Researcher: What surface does this nanobody cover on its target, holo-[acyl-carrier-protein] synthase from Thermus thermophilus?

The target sequence is: MIVALGADLVEIARVERLLSRHGERALRRLFHEEEVAYALARQNPFPSLAARLAAKEAFQKCWPESLSWKEVWVGMEGKRPALRFAPRIEARMAEEGLFAHLSLSHERSHALAVVVLEARARGGG

The starting nanobody is: QLQLVESGGGLVQAGGSMRLSCAASRNVKIPGWGWHRQAPGKQRELVAKILFSATIYADSVKGRFTISRDNTKNTVYLQMNSLKVEDTAVYYCAALFEGSNPLYWGQGTQVTVSS

Folding the sequences together gives this model.
């Protein structure tokens, strides 16, 4: 059963300006090391960073508590992006039978993230 | 309009070291830089990238090459140690500037490693 939906649209140029203005401190404050590594592997890292910022904001719209930037990040399951969580968030999601689904897209100027939060019956265990 | 000028290439014996430099023609903030190389008959390949101070390296150069930058000079460097004949290539610097999408490229500098 779908229990929440969040979407966020992020201008890529704004992320580029933010990081250019504030440098490495902003990069390290906003993004998990896994996200930075992924973005650097791309020819242009900024669309990937913008999409990851959008993902954190989109998930925040599904979640009743304020989250820090690094408590939710985008990892890769094979070639597919998926949300990852700090242990306390992951444990609460498991206890409540919650699963997050993520889709990312971008074009020249903007990145989009959509998050669907689904409730399932917990497995026997 | 942005121009990148590589320097520091040349001939070096295997096992030796060499430092490449690449300077931008204008004093602008450049968040990211890269070094690529192209050996004869091969496609251009990534060697190293830096975004602010975050770095990645191709597996073939890890532990031997170091990318660094000097923001006051708008310059990126590639320190190449323990050079191998297989490192022989034209080395290109790249800069991410105004550049959600396009990279700016230098003209390239030849590095030749002799046995």

Modeller: It covers several helical stretches and adjoining loops. The target's Leu19, Leu27, Leu40, Pro45 and Phe46 offer nonpolar surface, while Glu16, Ser20, Glu24 and the loop from Arg42 to Asn44 offer hydrogen-bond partners. Numbering runs sequentially along each chain, without an antibody scheme. All structures and binding effects here are computed predictions, with no experimental measurements behind them. Each variant is compared with its parent, the best design so far.

Researcher: Is the F52V variant a stronger binder than the starting design?

Modeller: Yes, it is predicted to be stronger. In the binder's CDR2, Phe52 lies against the target's Leu19, Ser20, Gly23 and Glu24. Valine keeps the last two and takes over Leu27 from binder Leu51. Binder Lys29 now reaches Ser20, and Pro31 reaches Leu19 and Ser20, so the smaller side chain may let CDR1 settle closer. The swap is kept.

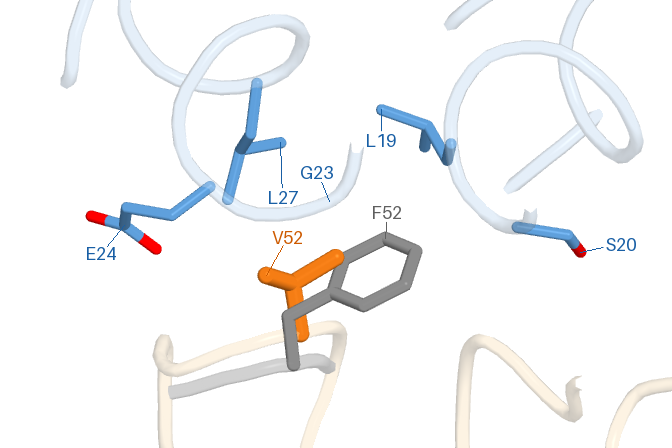
F52V beside target Leu19, Ser20, Gly23, Glu24 and Leu27, with the old side chain gray, the new one orange and target residues blue. Dashes in these pictures mark polar contacts in a single prediction; the text counts only contacts that most of the models share.

Researcher: Does P31Y disrupt association with the target?

Modeller: Yes, predicted association is severely disrupted. Pro31 in CDR1 rests against the target's Leu19, Ser20 and Phe46, and with tyrosine the binder cannot be placed reliably. The ring is probably too large for that space. The parent stays.

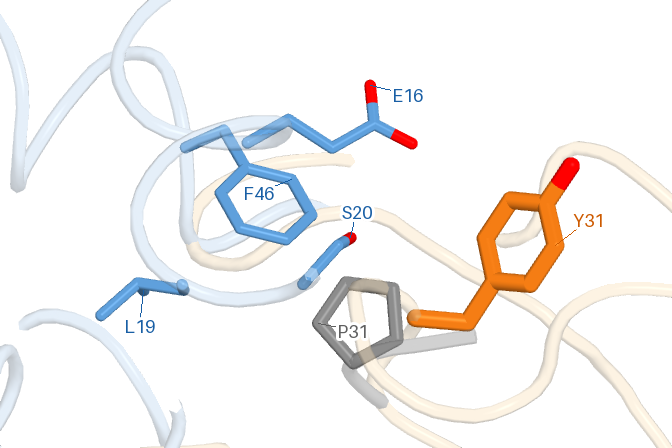
P31Y overlaid on the parent's pose, with target Glu16, Leu19, Ser20 and Phe46.

Researcher: How does P31L+V52H+T55F affect affinity?

Modeller: Predicted affinity decreases sharply, and no dependable binding geometry emerges. The swaps alter Pro31 by the target's Phe46, Val52 against its Gly23, Glu24 and Leu27, and Thr55, which only grazes its Leu40. Polar histidine may suit the valine's site poorly, but the three effects cannot be separated. None is kept.

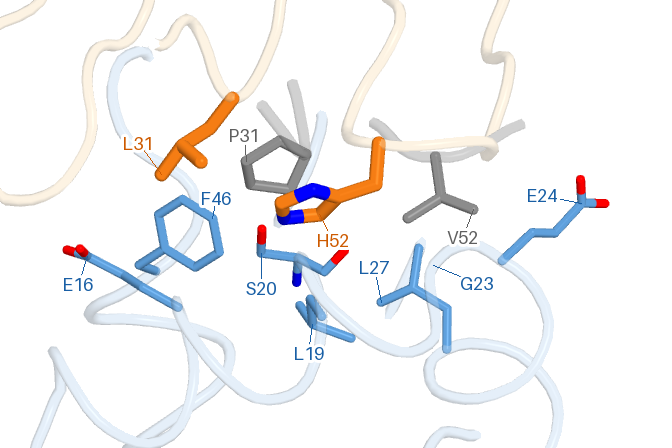
V52H and P31L with target Glu16, Leu19, Ser20, Glu24, Leu27 and Phe46.

Researcher: Does S100R make the nanobody less effective at binding?

Modeller: No, it is predicted to be more effective. Ser100 in CDR3 makes a backbone hydrogen bond to the target's Asn44, which arginine merely brushes. Binder Val52 gains target Leu19, while binder Leu103 loses its packing against Gln43. These contacts do not readily explain the gain. Arg100 carries forward.

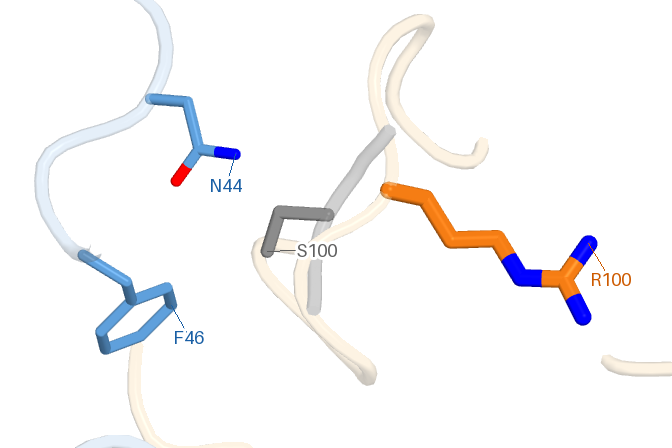
S100R near target Asn44 and Phe46.

Researcher: Is the I56L+L103N variant a stronger binder than its parent?

Modeller: Yes, stronger in the prediction. Position 56 in CDR2 meets the target's Leu40 with either side chain, though leucine's different branching may fit better. In CDR3, Leu103 hardly reaches target Gln43, and asparagine has no lasting contact. This variant alone cannot divide the credit, and both swaps are kept.

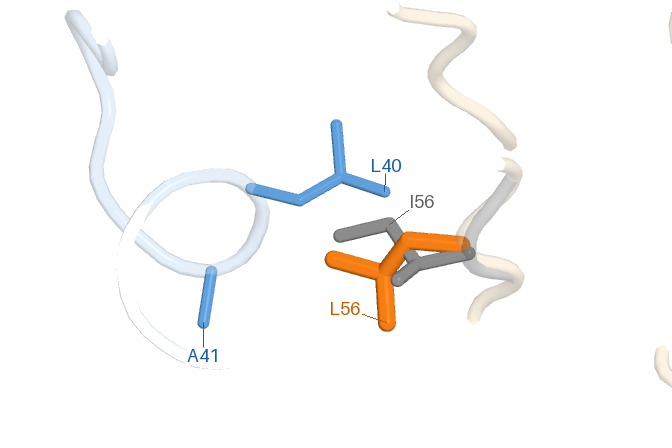
I56L beside target Leu40 and Ala41.

Researcher: Does P31L+F97V+E98R disrupt association?

Modeller: Yes, modelled association is weakened. Leu31 keeps proline's target partners, Glu16, Leu19, Ser20 and Phe46. In CDR3, position 97 loses a faint touch on Glu16, and Arg98 rests against Glu16 without the backbone hydrogen bond Glu98 makes. Binder Lys49 also loses its bond to the target's Gln43 backbone. The lost bonds may outweigh any attraction between opposite charges. The parent stays.

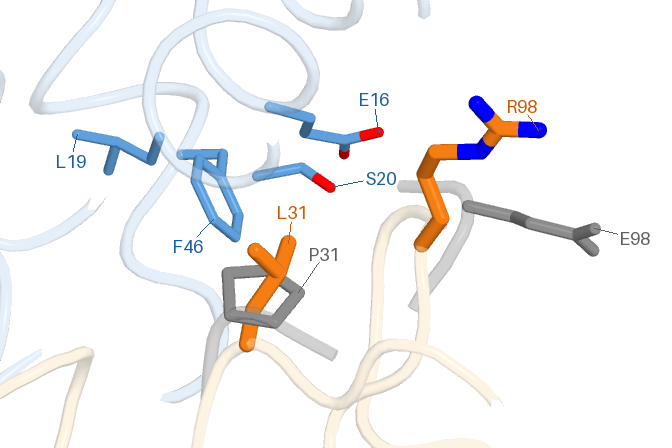
P31L and E98R with target Glu16, Leu19, Ser20 and Phe46.

Researcher: What is the effect of S53G on affinity?

Modeller: Computed affinity decreases. Ser53 in CDR2 hydrogen-bonds to the target's Glu24, whereas glycine, lacking a hydroxyl, scarcely contacts it. The bond from binder Lys49 to Gln43 goes too. Serine probably helps hold this loop in place, and it stays.

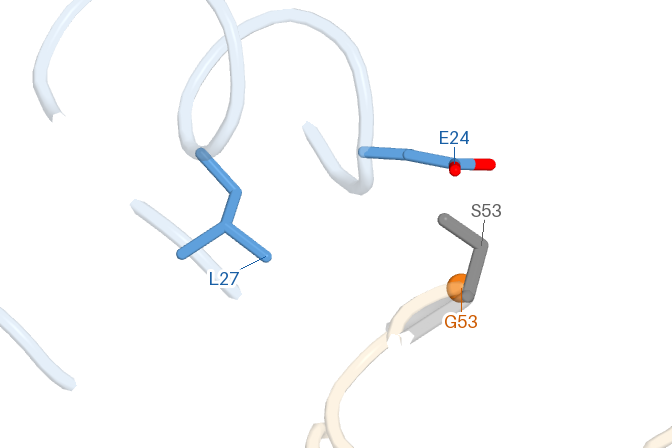
S53G near target Glu24 and Leu27.

Researcher: Does K49F+L96T render the binder less effective?

Modeller: Yes, it is predicted to be far less effective, with no trustworthy placement. Lys49 in CDR2 hydrogen-bonds to the target backbone at Leu40, Arg42 and Gln43, which a phenylalanine side chain cannot do. Leu96 in CDR3 covers target Pro45, and threonine is shorter and more polar. Either loss could matter, and both swaps are dropped.

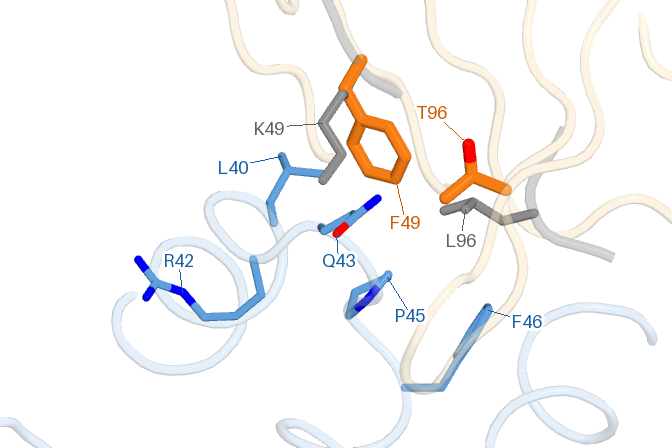
K49F+L96T overlaid on the parent's pose, with target Leu40, Arg42, Gln43, Pro45 and Phe46.

Researcher: Is the L56I variant a stronger binder?

Modeller: No, it is predicted to be weaker. Both isomers touch the target's Leu40, so the contacts do not explain the difference. This reversal does isolate position 56, supporting a contribution from leucine in the earlier pair. Leu56 stays.

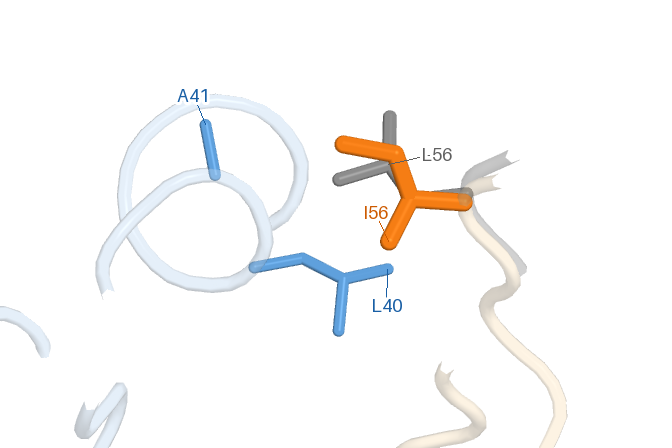
L56I beside target Leu40 and Ala41.

Researcher: Does A54W+L56V disrupt association?

Modeller: Yes, predicted association is badly disrupted, leaving the binder's position uncertain. Ala54 in CDR2 just skims the target's Val36 and Leu40, where tryptophan may not fit. Valine at 56 also shortens the side chain meeting Leu40. Crowding, lost packing or both could be responsible, and neither swap is kept.

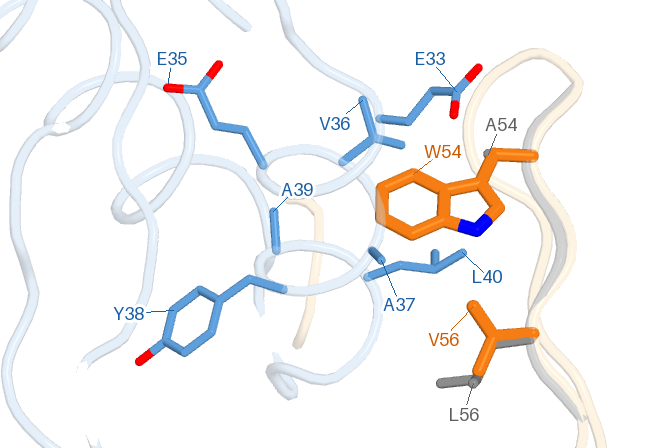
A54W+L56V overlaid on the parent's pose, with target residues including Val36, Ala37 and Leu40.

Researcher: Evaluate the effect of K29H+K49F on affinity.

Modeller: Expected affinity falls steeply, and no reliable complex emerges. The swaps replace Lys29, which touches target Ser20, and Lys49, which bonds to the target backbone. A second large loss involving K49F casts suspicion on that swap, though neither variant isolates it. The parent stays.

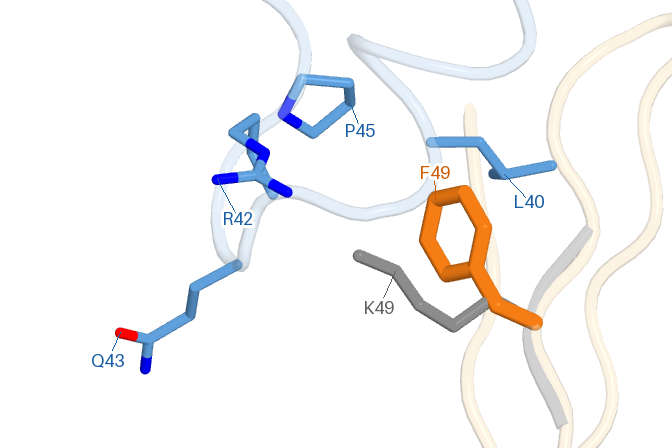
K49F overlaid on the parent's pose, with target Leu40, Arg42, Gln43 and Pro45.

Researcher: Does S53R make the binder less effective?

Modeller: Yes, far less effective in the prediction. Arginine lies against the target's Glu24 but does not reproduce serine's hydrogen bond. Together with the glycine result, this suggests that a short, well-placed donor matters more here than opposite charge. Ser53 stays.

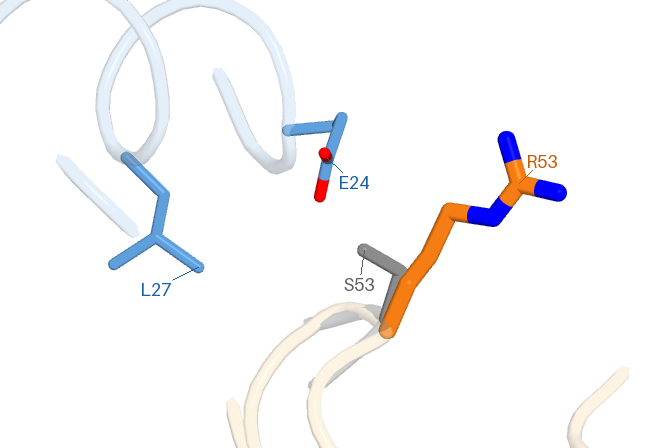
S53R near target Glu24 and Leu27.

Researcher: Is the K29V+F97V variant a stronger binder than its parent?

Modeller: Yes, it is modelled as stronger. Position 29 exchanges packing against target Ser20 for a backbone hydrogen bond to it. Position 97 trades its glancing contact with Glu16 for a backbone bond to Asn44, and binder Glu98 gains the target's Ile12 and Ala13. Valine's side chain cannot hydrogen-bond, so the benefit may come from how the loops sit. Both swaps carry forward.

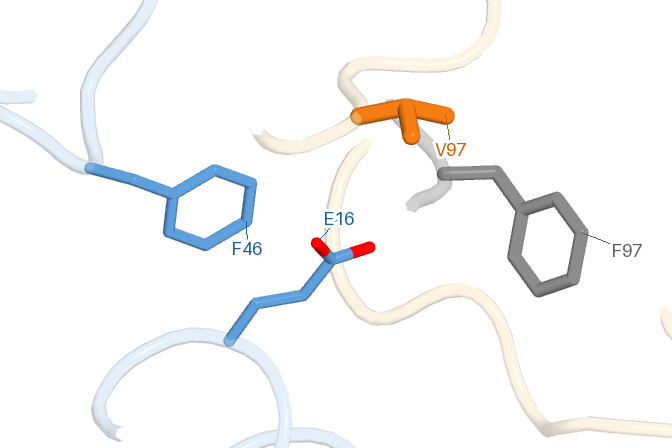
F97V near target Glu16 and Phe46.

Researcher: Does P31L alone disrupt association?

Modeller: Yes, computed association is weakened. Leucine adds target Glu16 to proline's Leu19, Ser20 and Phe46. Binder Leu56 gains Ala41, and Glu98 bonds to Ser20. However, Val29 now only touches Ser20, Val97 loses its bond to Asn44, and Leu51 leaves Leu19. The larger residue seems to gain contacts at its neighbours' expense. The parent stays.

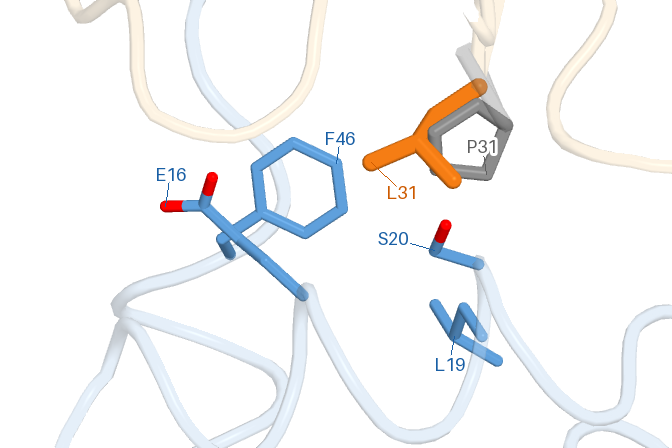
P31L with target Glu16, Leu19, Ser20 and Phe46.

Researcher: How does P31L+G32V+N101T affect affinity?

Modeller: Predicted affinity increases. Leu31 meets the target's Glu16, Ser20 and Phe46, giving up Leu19. Val32 reaches Pro45, where glycine has no stable contact, and Thr101 in CDR3 remains marginal, like the asparagine it replaces. Binder Leu96 shifts from Pro45 to Phe46, Glu98 bonds to Ser20, and Gly99 makes a backbone bond to Glu16. Val29's bond to Ser20 and Val52's contact with Leu19 are lost.

Since P31L alone is unfavorable in this parent, one or both companion swaps make the difference. Val32 filling space over Pro45 is plausible, but no variant isolates it. All three are kept.

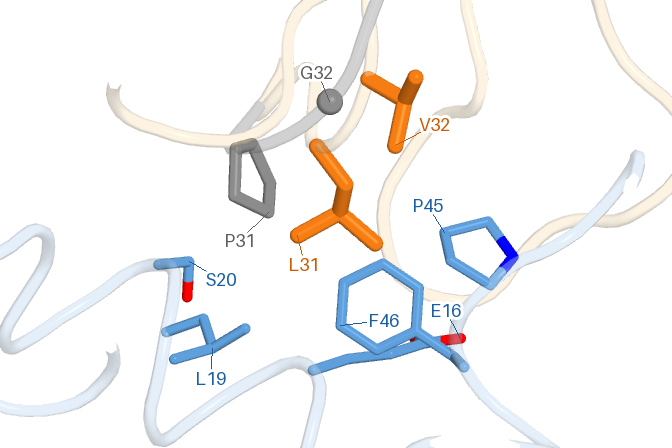
P31L and G32V with target Glu16, Leu19, Ser20, Pro45 and Phe46.

Researcher: Does V32I+K49M+L51F render the binder less effective?

Modeller: Yes, it is expected to be much less effective, and its placement is unresolved. Methionine cannot replace Lys49's bonds to the target's Leu40 and Arg42 backbone. Binder Val32 and Leu51 both touch Pro45, so enlarging them together may also crowd it. The causes cannot be separated, and the parent stays.

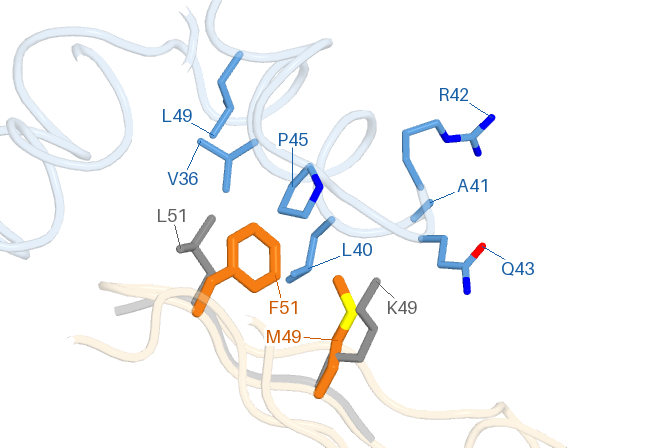
L51F and K49M overlaid on the parent's pose, with target Leu40, Arg42, Gln43, Pro45 and Leu49.

Researcher: Is the K49R+L51M+L96F variant a stronger binder?

Modeller: No, it is predicted to be weaker. Arg49 keeps lysine's bonds and adds the target's Gln43 backbone. Met51 keeps Leu19, Pro45 and Phe46 and adds target Leu40 and Leu49. Phe96 leaves Phe46 for polar Gln43 and Asn44, although binder Val32 picks up Phe46. The displaced ring or the more flexible methionine may carry a cost, but the contacts do not settle it. None is kept.

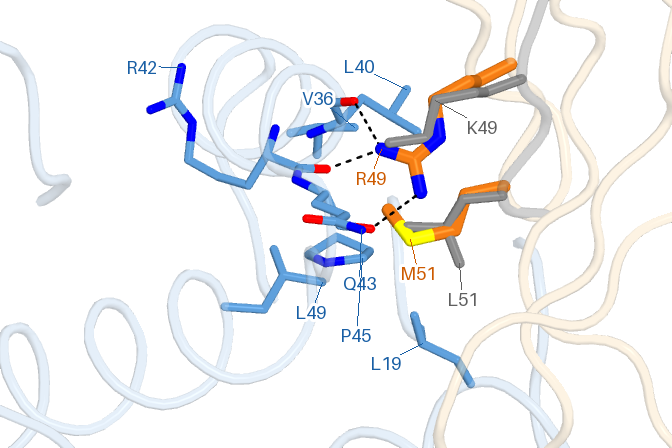
L51M and K49R with target Leu19, Leu40, Arg42, Gln43, Pro45 and Leu49.

Researcher: Does E98H disrupt association?

Modeller: Yes, predicted association is weakened. Glu98 hydrogen-bonds to the target's Ser20, whereas histidine leans against Glu16, and binder Leu96 gains Asn44. The added packing apparently does not repay the lost bond, so Glu98 stays.

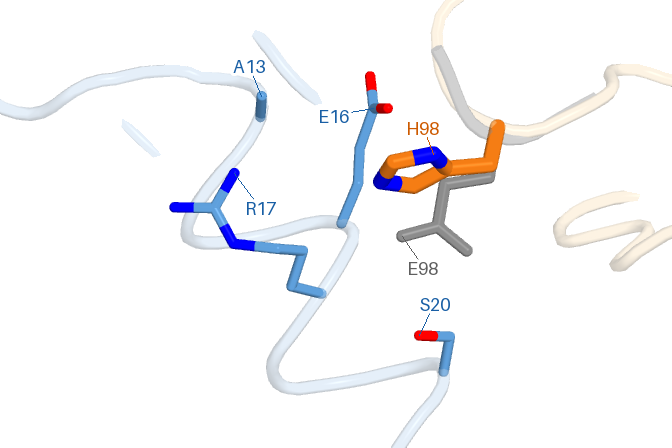
E98H near target Ala13, Glu16, Arg17 and Ser20.

Researcher: Which design is best overall?

Modeller: The one carrying K29V+P31L+G32V+F52V+I56L+F97V+S100R+N101T+L103N. It is predicted to bind far better than the start, with a confidently modelled interface.

Its sequence is: QLQLVESGGGLVQAGGSMRLSCAASRNVVILVWGWHRQAPGKQRELVAKILVSATLYADSVKGRFTISRDNTKNTVYLQMNSLKVEDTAVYYCAALVEGRTPNYWGQGTQVTVSS

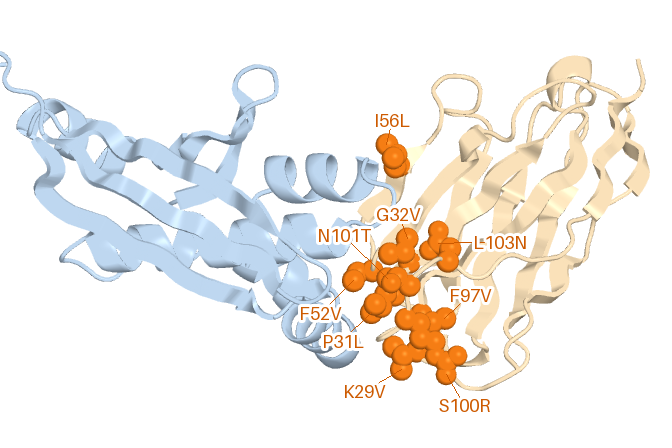
The whole final complex, with the target pale blue, the binder pale orange and side chains that differ from the start as orange spheres.

Researcher: What does this target want from a binder?

Modeller: The predictions favor modestly sized aliphatic side chains for packing. Binder Leu31, Val32, Leu51 and Leu96 together cover the target's Pro45 and Phe46, with Leu31 favored only alongside Val32 and Thr101. Valine is preferred to phenylalanine at 52, against target Gly23, Glu24 and Leu27, and leucine to isoleucine at 56, against Leu40.

They also favor keeping specific hydrogen bonds from binder to target: Lys49 to the Leu40 and Arg42 backbone, Ser53 to Glu24, and Glu98 to Ser20, accompanied by Gly99's backbone bond to Glu16. Every variant replacing Lys49 fares worse, though always with other swaps present.

The predictions disfavor tyrosine at 31, glycine or arginine at 53, histidine at 98, and the combinations that put aromatic bulk into CDR2. On this surface, they reward fit and hydrogen-bond geometry more consistently than added contacts or an opposite charge.